Researcher: The target is a PQQ-like beta-propeller repeat protein from the PVC group, possibly just one domain of it.

Target sequence: MTAGHGLWRLSKGSNVSSPVYHDGHLYFAHENLGVVNCVEARTGKIVYEERLTPSPGQIYSSPVLADGKLYYVSRRGSVFVLAAKPTFEQLARNDLGDRTTFNASPALADGRLLLRSDQFLYCIGQ

Starting minibinder: SIRVDLNLERKRVNGYEISRLRPIIYDDDEDDELRAEVERYLIRILAAEDEEELERILEELEEVIS

Predicted complex (target, then binder):
Amino acid sequence: MTAGHGLWRLSKGSNVSSPVYHDGHLYFAHENLGVVNCVEARTGKIVYEERLTPSPGQIYSSPVLADGKLYYVSRRGSVFVLAAKPTFEQLARNDLGDRTTFNASPALADGRLLLRSDQFLYCIGQ
Amino acid sequence: SIRVDLNLERKRVNGYEISRLRPIIYDDDEDDELRAEVERYLIRILAAEDEEELERILEELEEVIS
């Protein structure tokens, strides 16, 4: 990942998801620690580093940005909803109750989140 | 021929609408083009916003696979 030419970059071995950019900030999750980050895109300065509750397990996919919200999807099928701003605010957690794994990247279509597990296709909207 | 069992479920949880499918596609002829078309209908079915839209999409799918 490159955010700004020659300004900064994530260190090798960070084990984080690919980030999403929003309003001067990058948002991403640590793959294994249940931690999400917001950093300033120009400098790499950490704005927040906070734990999701309850612990999500692994998050390999990038967050999805829609309508002022960030959606983080764990491999176990928990969907965490955060406010898309540089202040940490977890708005919701929805457990899909799927006992299989979510390996594919989430997609967004018409304001709805599309997910795929080993056995189901999901569409989630508000 | 293709036959499809959708196994569509819809419910509302914490102010969110959650729809899910576990489709079973019986593709006896191994018609990859027709199967791909059917799979595109599955996404439309999953994302249908109301019963009227869903019924229309299902009618279209039945015509495709009949």

Modeller: All structures and binding outcomes here are computed predictions, not measurements.

Researcher: What does E17L do? The binder's Glu17, in its second strand, makes a backbone hydrogen bond with target Gly125.

Modeller: The mutant is far less likely to bind, by the model, and has no reliable placement on the target. Leucine can make the same backbone bond, so the contacts don't explain this. We keep the starting design.

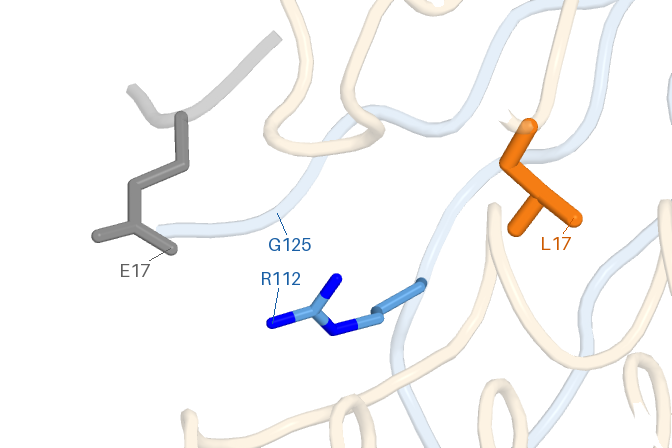
E17L overlaid on the earlier pose near target Arg112 and Gly125, with the old side chain gray, the new one orange and target residues blue. Here and below, any dashes link polar atoms that lie close in one sampled model; the text goes by what most predictions agree on, which may be fewer bonds.

Researcher: And L46V? Leu46, in the binder's first helix, rests against target Leu121, Tyr122 and Cys123.

Modeller: It is predicted to bind more tightly and becomes the working design. Valine reaches the same residues, so perhaps a smaller hydrophobic side chain fits them more comfortably.

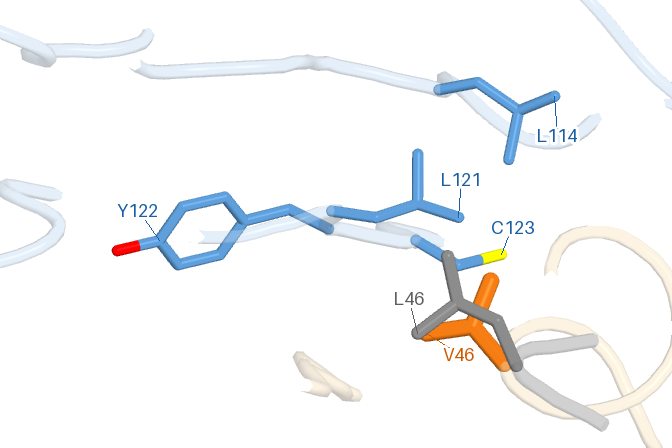
L46V beside target Leu114, Leu121, Tyr122 and Cys123.

Researcher: Next door is A47M. The binder's Ala47 has a backbone hydrogen bond to target Arg112.

Modeller: That is expected to help, and we carry it forward. Methionine keeps the bond and nestles against target Ala109, Arg112, Leu114 and Cys123. Its flexible chain probably covers a largely nonpolar patch beyond alanine's reach.

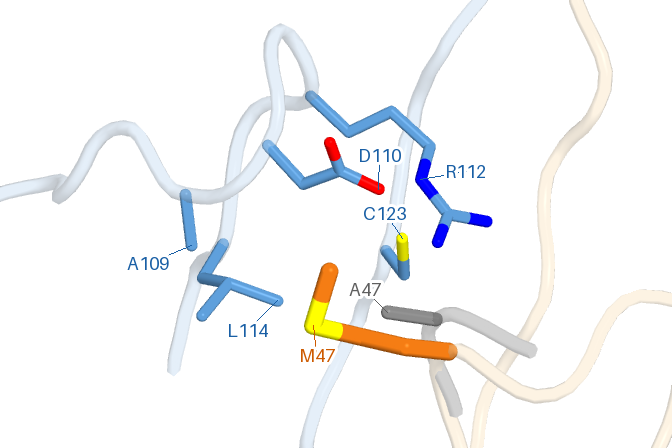
A47M among target Ala109, Asp110, Arg112, Leu114 and Cys123.

Researcher: What about E17L on this background, where Glu17 still pairs with target Gly125?

Modeller: Again it is predicted to diminish binding sharply, leaving no dependable arrangement. The helix edits don't rescue it, so Glu17 stays.

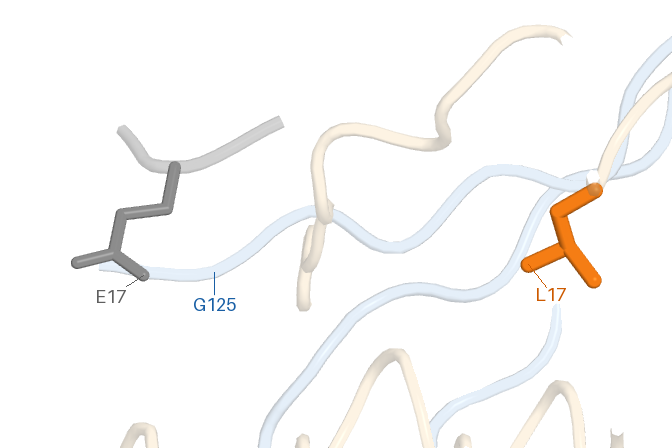
E17L overlaid on the earlier pose near target Gly125.

Researcher: N7D changes a residue in the binder's first strand that has no consistent target contact.

Modeller: Predicted binding is essentially unchanged. Aspartate makes no lasting contact either, which probably explains the indifference. We keep Asn7.

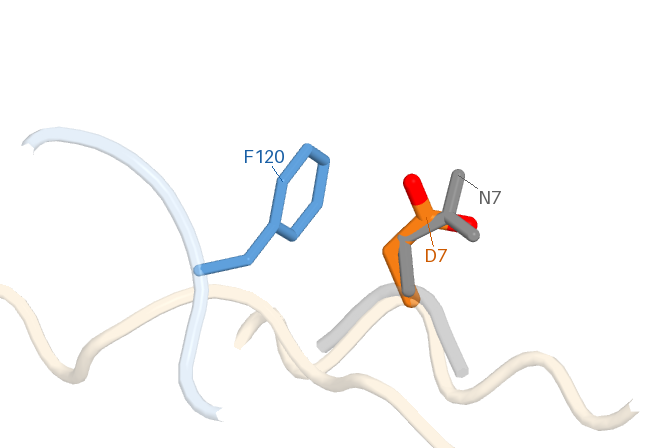
N7D with target Phe120.

Researcher: How about Y16N? Tyr16, in the binder's second strand, lies against target Ile124 and Gln126.

Modeller: This mutant is predicted to bind more weakly and is dropped. Asparagine only brushes target Asn94, Ile124, Gly125 and Gln126. Elsewhere, binder Arg22 gains a hydrogen bond to target Gln119, while binder Val46 loses touch with target Tyr122. A small amide probably cannot replace the ring's broad surface.

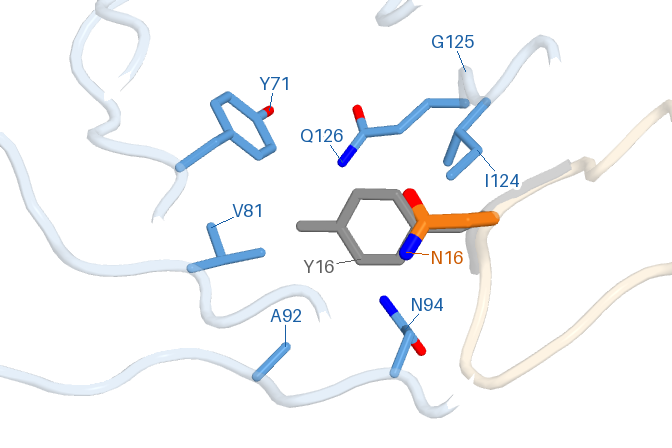
Y16N near target Val81, Asn94, Ile124, Gly125 and Gln126.

Researcher: Take N14A, I18V, I43M and M47W together. The binder's loop residue Asn14 grazes target Arg93 and Asn94, Ile18 contacts Leu96 and Ile124, helix residue Ile43 skims Leu114 and Leu121, and Met47 covers its patch around Leu114.

Modeller: The set is expected to hurt badly, and we discard it. The model cannot settle on a complex. Tryptophan might crowd the patch, or valine might shrink a useful contact, but no edit is isolated.

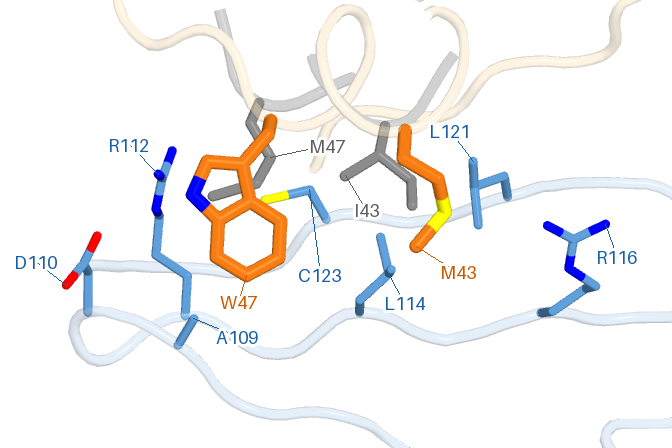
M47W and I43M near target Ala109, Arg112, Leu114, Arg116, Leu121 and Cys123.

Researcher: E49R reverses a charge in a binder loop. Glu49 leans on target Arg112 and forms a salt bridge with it, while sitting near the like-charged Asp110.

Modeller: Expected binding stays about level, so Glu49 remains. Arginine bridges to target Asp110 and still leans on Arg112, now a like charge. Binder Tyr16 also picks up target Gly125. Either charge finds both attraction and repulsion here, so the effects plausibly cancel.

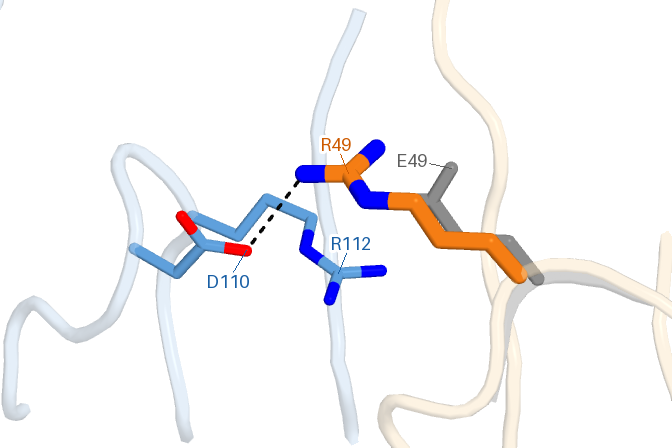
E49R beside target Asp110 and Arg112.

Researcher: And R22Y? Arg22, in the binder's second strand, rests on target Phe120.

Modeller: It makes little predicted difference and isn't kept. Tyrosine contacts target Gln119 as well as Phe120, suggesting that this position accepts varied side chains.

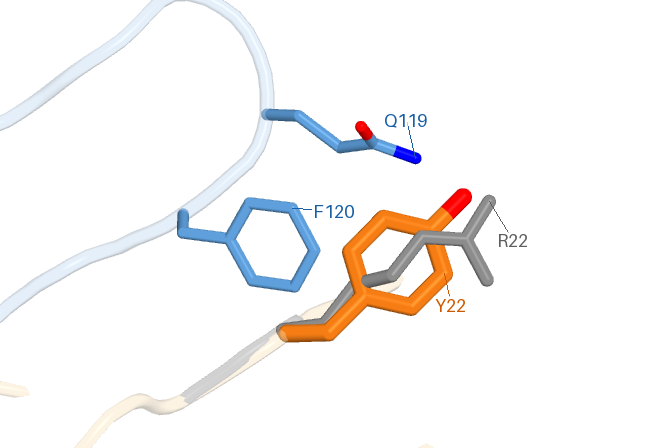
R22Y beside target Gln119 and Phe120.

Researcher: Consider S19E, R20K, I43T and E49D. The binder's Ser19 pairs its backbone with target Cys123, Arg20 lies on Phe120 and Tyr122, Ile43 skims Leu114 and Leu121, and Glu49 bridges to Arg112 near Asp110.

Modeller: Together they are predicted to diminish binding, so none is adopted. Glu19 keeps the backbone bond and adds packing against target Cys123, while Lys20 and Thr43 retain their predecessors' partners. Asp49 keeps the salt bridge and escapes target Asp110, but no longer leans on Arg112. Shorter side chains may pack less well, though the contacts don't identify a cause.

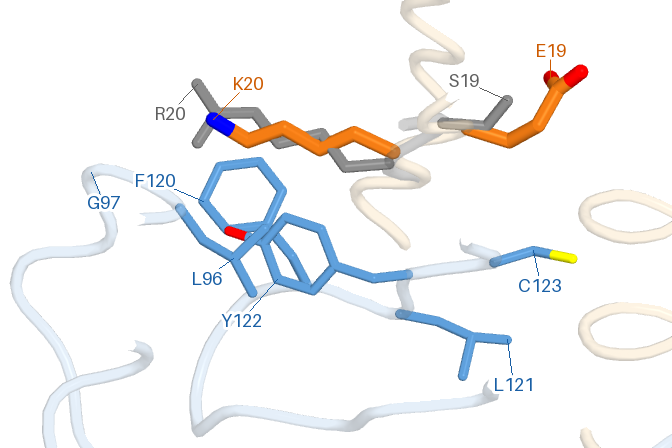
R20K and S19E near target Leu96, Phe120, Leu121, Tyr122 and Cys123.

Researcher: What of I18Q? Ile18, in the binder's second strand, sits against target Leu96 and Ile124.

Modeller: It is predicted to bind much more weakly, so isoleucine stays. Glutamine loses both partners and rests on target Tyr122 instead. A polar amide is probably a poor match for those greasy side chains.

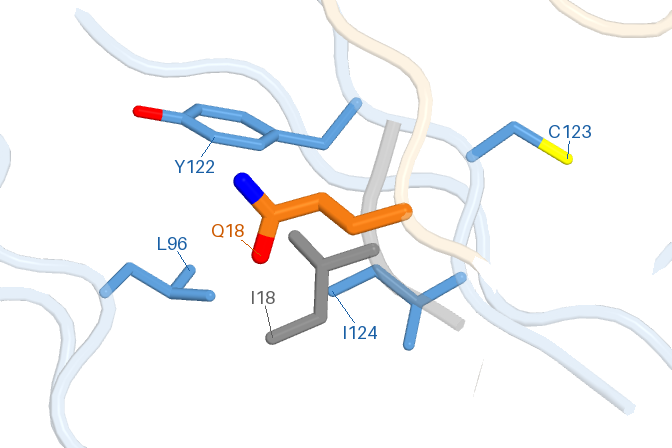
I18Q among target Leu96, Tyr122, Cys123 and Ile124.

Researcher: Then L21I, where the binder's Leu21 makes a backbone hydrogen bond with target Leu121?

Modeller: The model finds it about equally likely to bind, and we keep leucine. Isoleucine preserves the bond and adds packing on that target residue. Backbone pairing may matter more here than the side chain's branching.

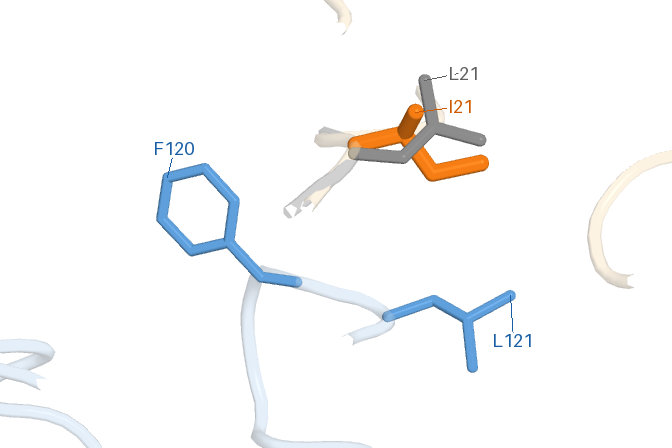
L21I beside target Phe120 and Leu121.

Researcher: Suppose we combine K11Y, E17N, R22D and E30D. The binder's Lys11, in its first strand, and Glu30, in a loop, have no regular target partners. Glu17 pairs with target Gly125, and Arg22 rests on Phe120.

Modeller: This combination is predicted to boost binding and becomes the working design. Tyr11 lightly touches target Leu96 and Tyr122, Asn17 and Asp22 keep the old contacts, and Asp30 stays clear. Binder Tyr16 and Leu21 gain packing on target Asn94 and Leu121 respectively, while Ile18 loses Leu96. The strand may sit better overall, but no single edit can take the credit.

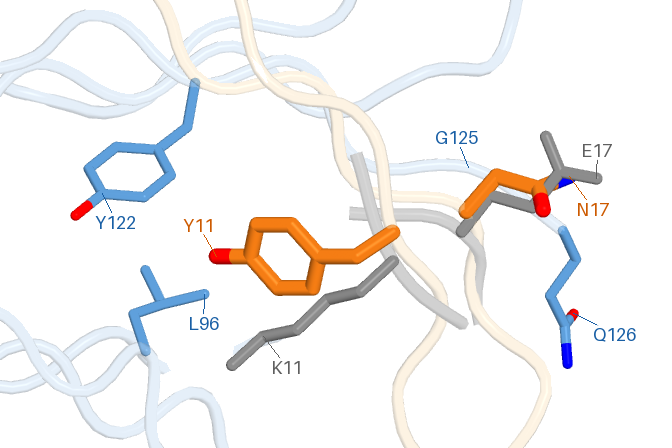
E17N and K11Y near target Leu96, Tyr122, Gly125 and Gln126.

Researcher: How do V13F, S19E, R20E and D22Y fare? The binder's Val13 grazes target Asn94, Ser19 pairs with Cys123, Arg20 lies on Phe120 and Tyr122, and Asp22 touches Phe120.

Modeller: The mutant is far less likely to bind, by the model, with no trustworthy placement, and is set aside. Glutamate at 20 may suit the target's aromatic rings poorly. S19E also appeared in an earlier unfavorable set, but neither is isolated.

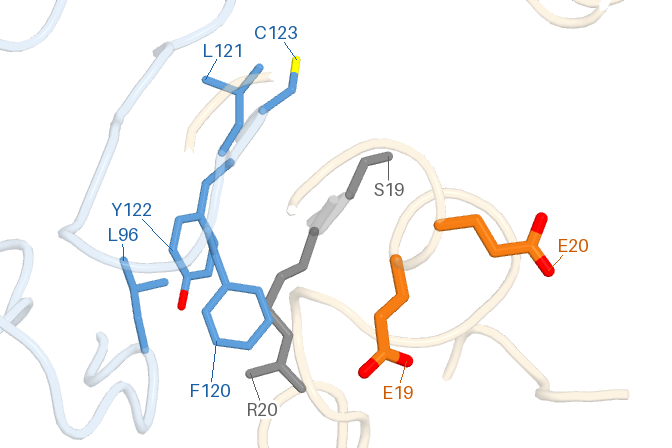
R20E and S19E overlaid on the earlier pose near target Leu96, Phe120, Leu121, Tyr122 and Cys123.

Researcher: What about Y11R, N17L, D22R and V46L? The binder's Tyr11 brushes target Leu96 and Tyr122, Asn17 pairs with Gly125, Asp22 touches Phe120, and Val46 rests on Leu121 through Cys123.

Modeller: They are expected to hurt greatly and aren't kept. No convincing complex emerges. Leu17 is a natural suspect, having had this effect alone, whereas Arg22 and Leu46 were both in the starting design. The others could still contribute.

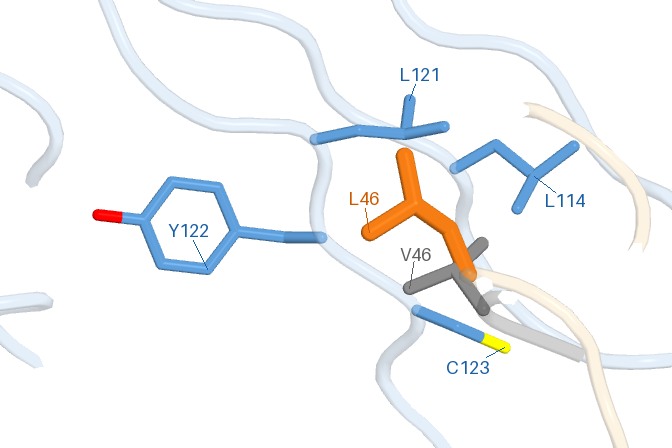
V46L overlaid on the earlier pose near target Leu114, Leu121, Tyr122 and Cys123.

Researcher: And Y16K, N17M, I18Y and L21F? The binder's Tyr16 contacts target Asn94, Ile124 and Gln126, Asn17 pairs with Gly125, Ile18 touches Ile124, and Leu21 both pairs with and leans on Leu121.

Modeller: This mutant is predicted to bind far more weakly, and its position on the target is uncertain. Positions 16, 17 and 18 were each sensitive alone, so changing them together may disrupt the strand's fit. The working design stands.

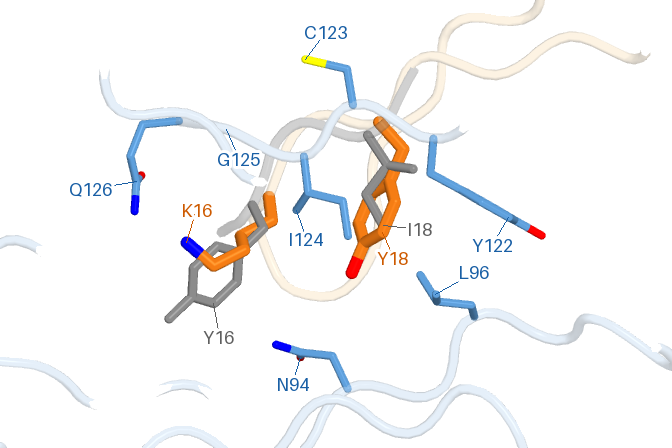
Y16K and I18Y overlaid on the earlier pose near target Asn94, Leu96, Tyr122, Ile124 and Gln126.

Researcher: Which design comes out best?

Modeller: The one carrying K11Y, E17N, R22D, E30D, L46V and A47M. It is predicted to bind far more tightly than the start, with a confidently modelled interface.

Its sequence: SIRVDLNLERYRVNGYNISRLDPIIYDDDDDDELRAEVERYLIRIVMAEDEEELERILEELEEVIS

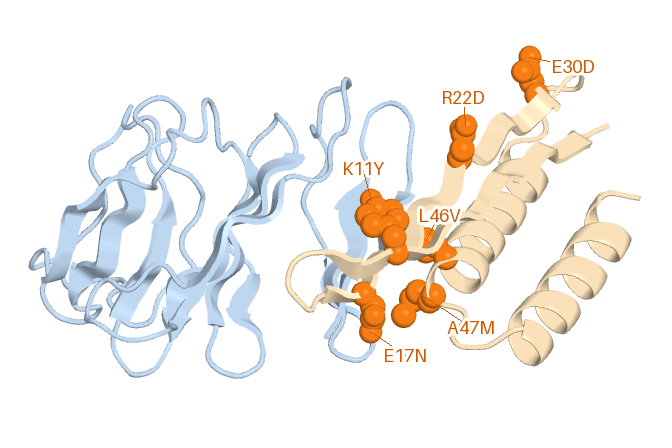
The final complex, with the target pale blue, the binder pale orange and side chains that differ from the start as orange spheres.

Researcher: So what does this target want from a binder?

Modeller: The predictions favor a strand whose backbone, at binder positions 17, 19 and 21, pairs with target Gly125, Cys123 and Leu121. Along it, they favor an aromatic ring at 16 and a branched hydrophobic residue at 18, both against target Ile124, and polar asparagine or glutamate at 17. Binder Arg20 covers target Phe120 and Tyr122, though it was never changed alone.

On the helix, they favor compact valine at 46 and flexible methionine at 47, reaching toward target Ala109 and Leu114. Binder Glu39 and Glu49 form salt bridges with target Arg116 and Arg112, and Asn14 hydrogen-bonds to target Asn94, but these contacts aren't shown to be essential. Positions 7, 22 and 49 look tolerant, and 21 accepts leucine or isoleucine. The predictions argue against asparagine at 16, and most strongly against leucine at 17 and glutamine at 18.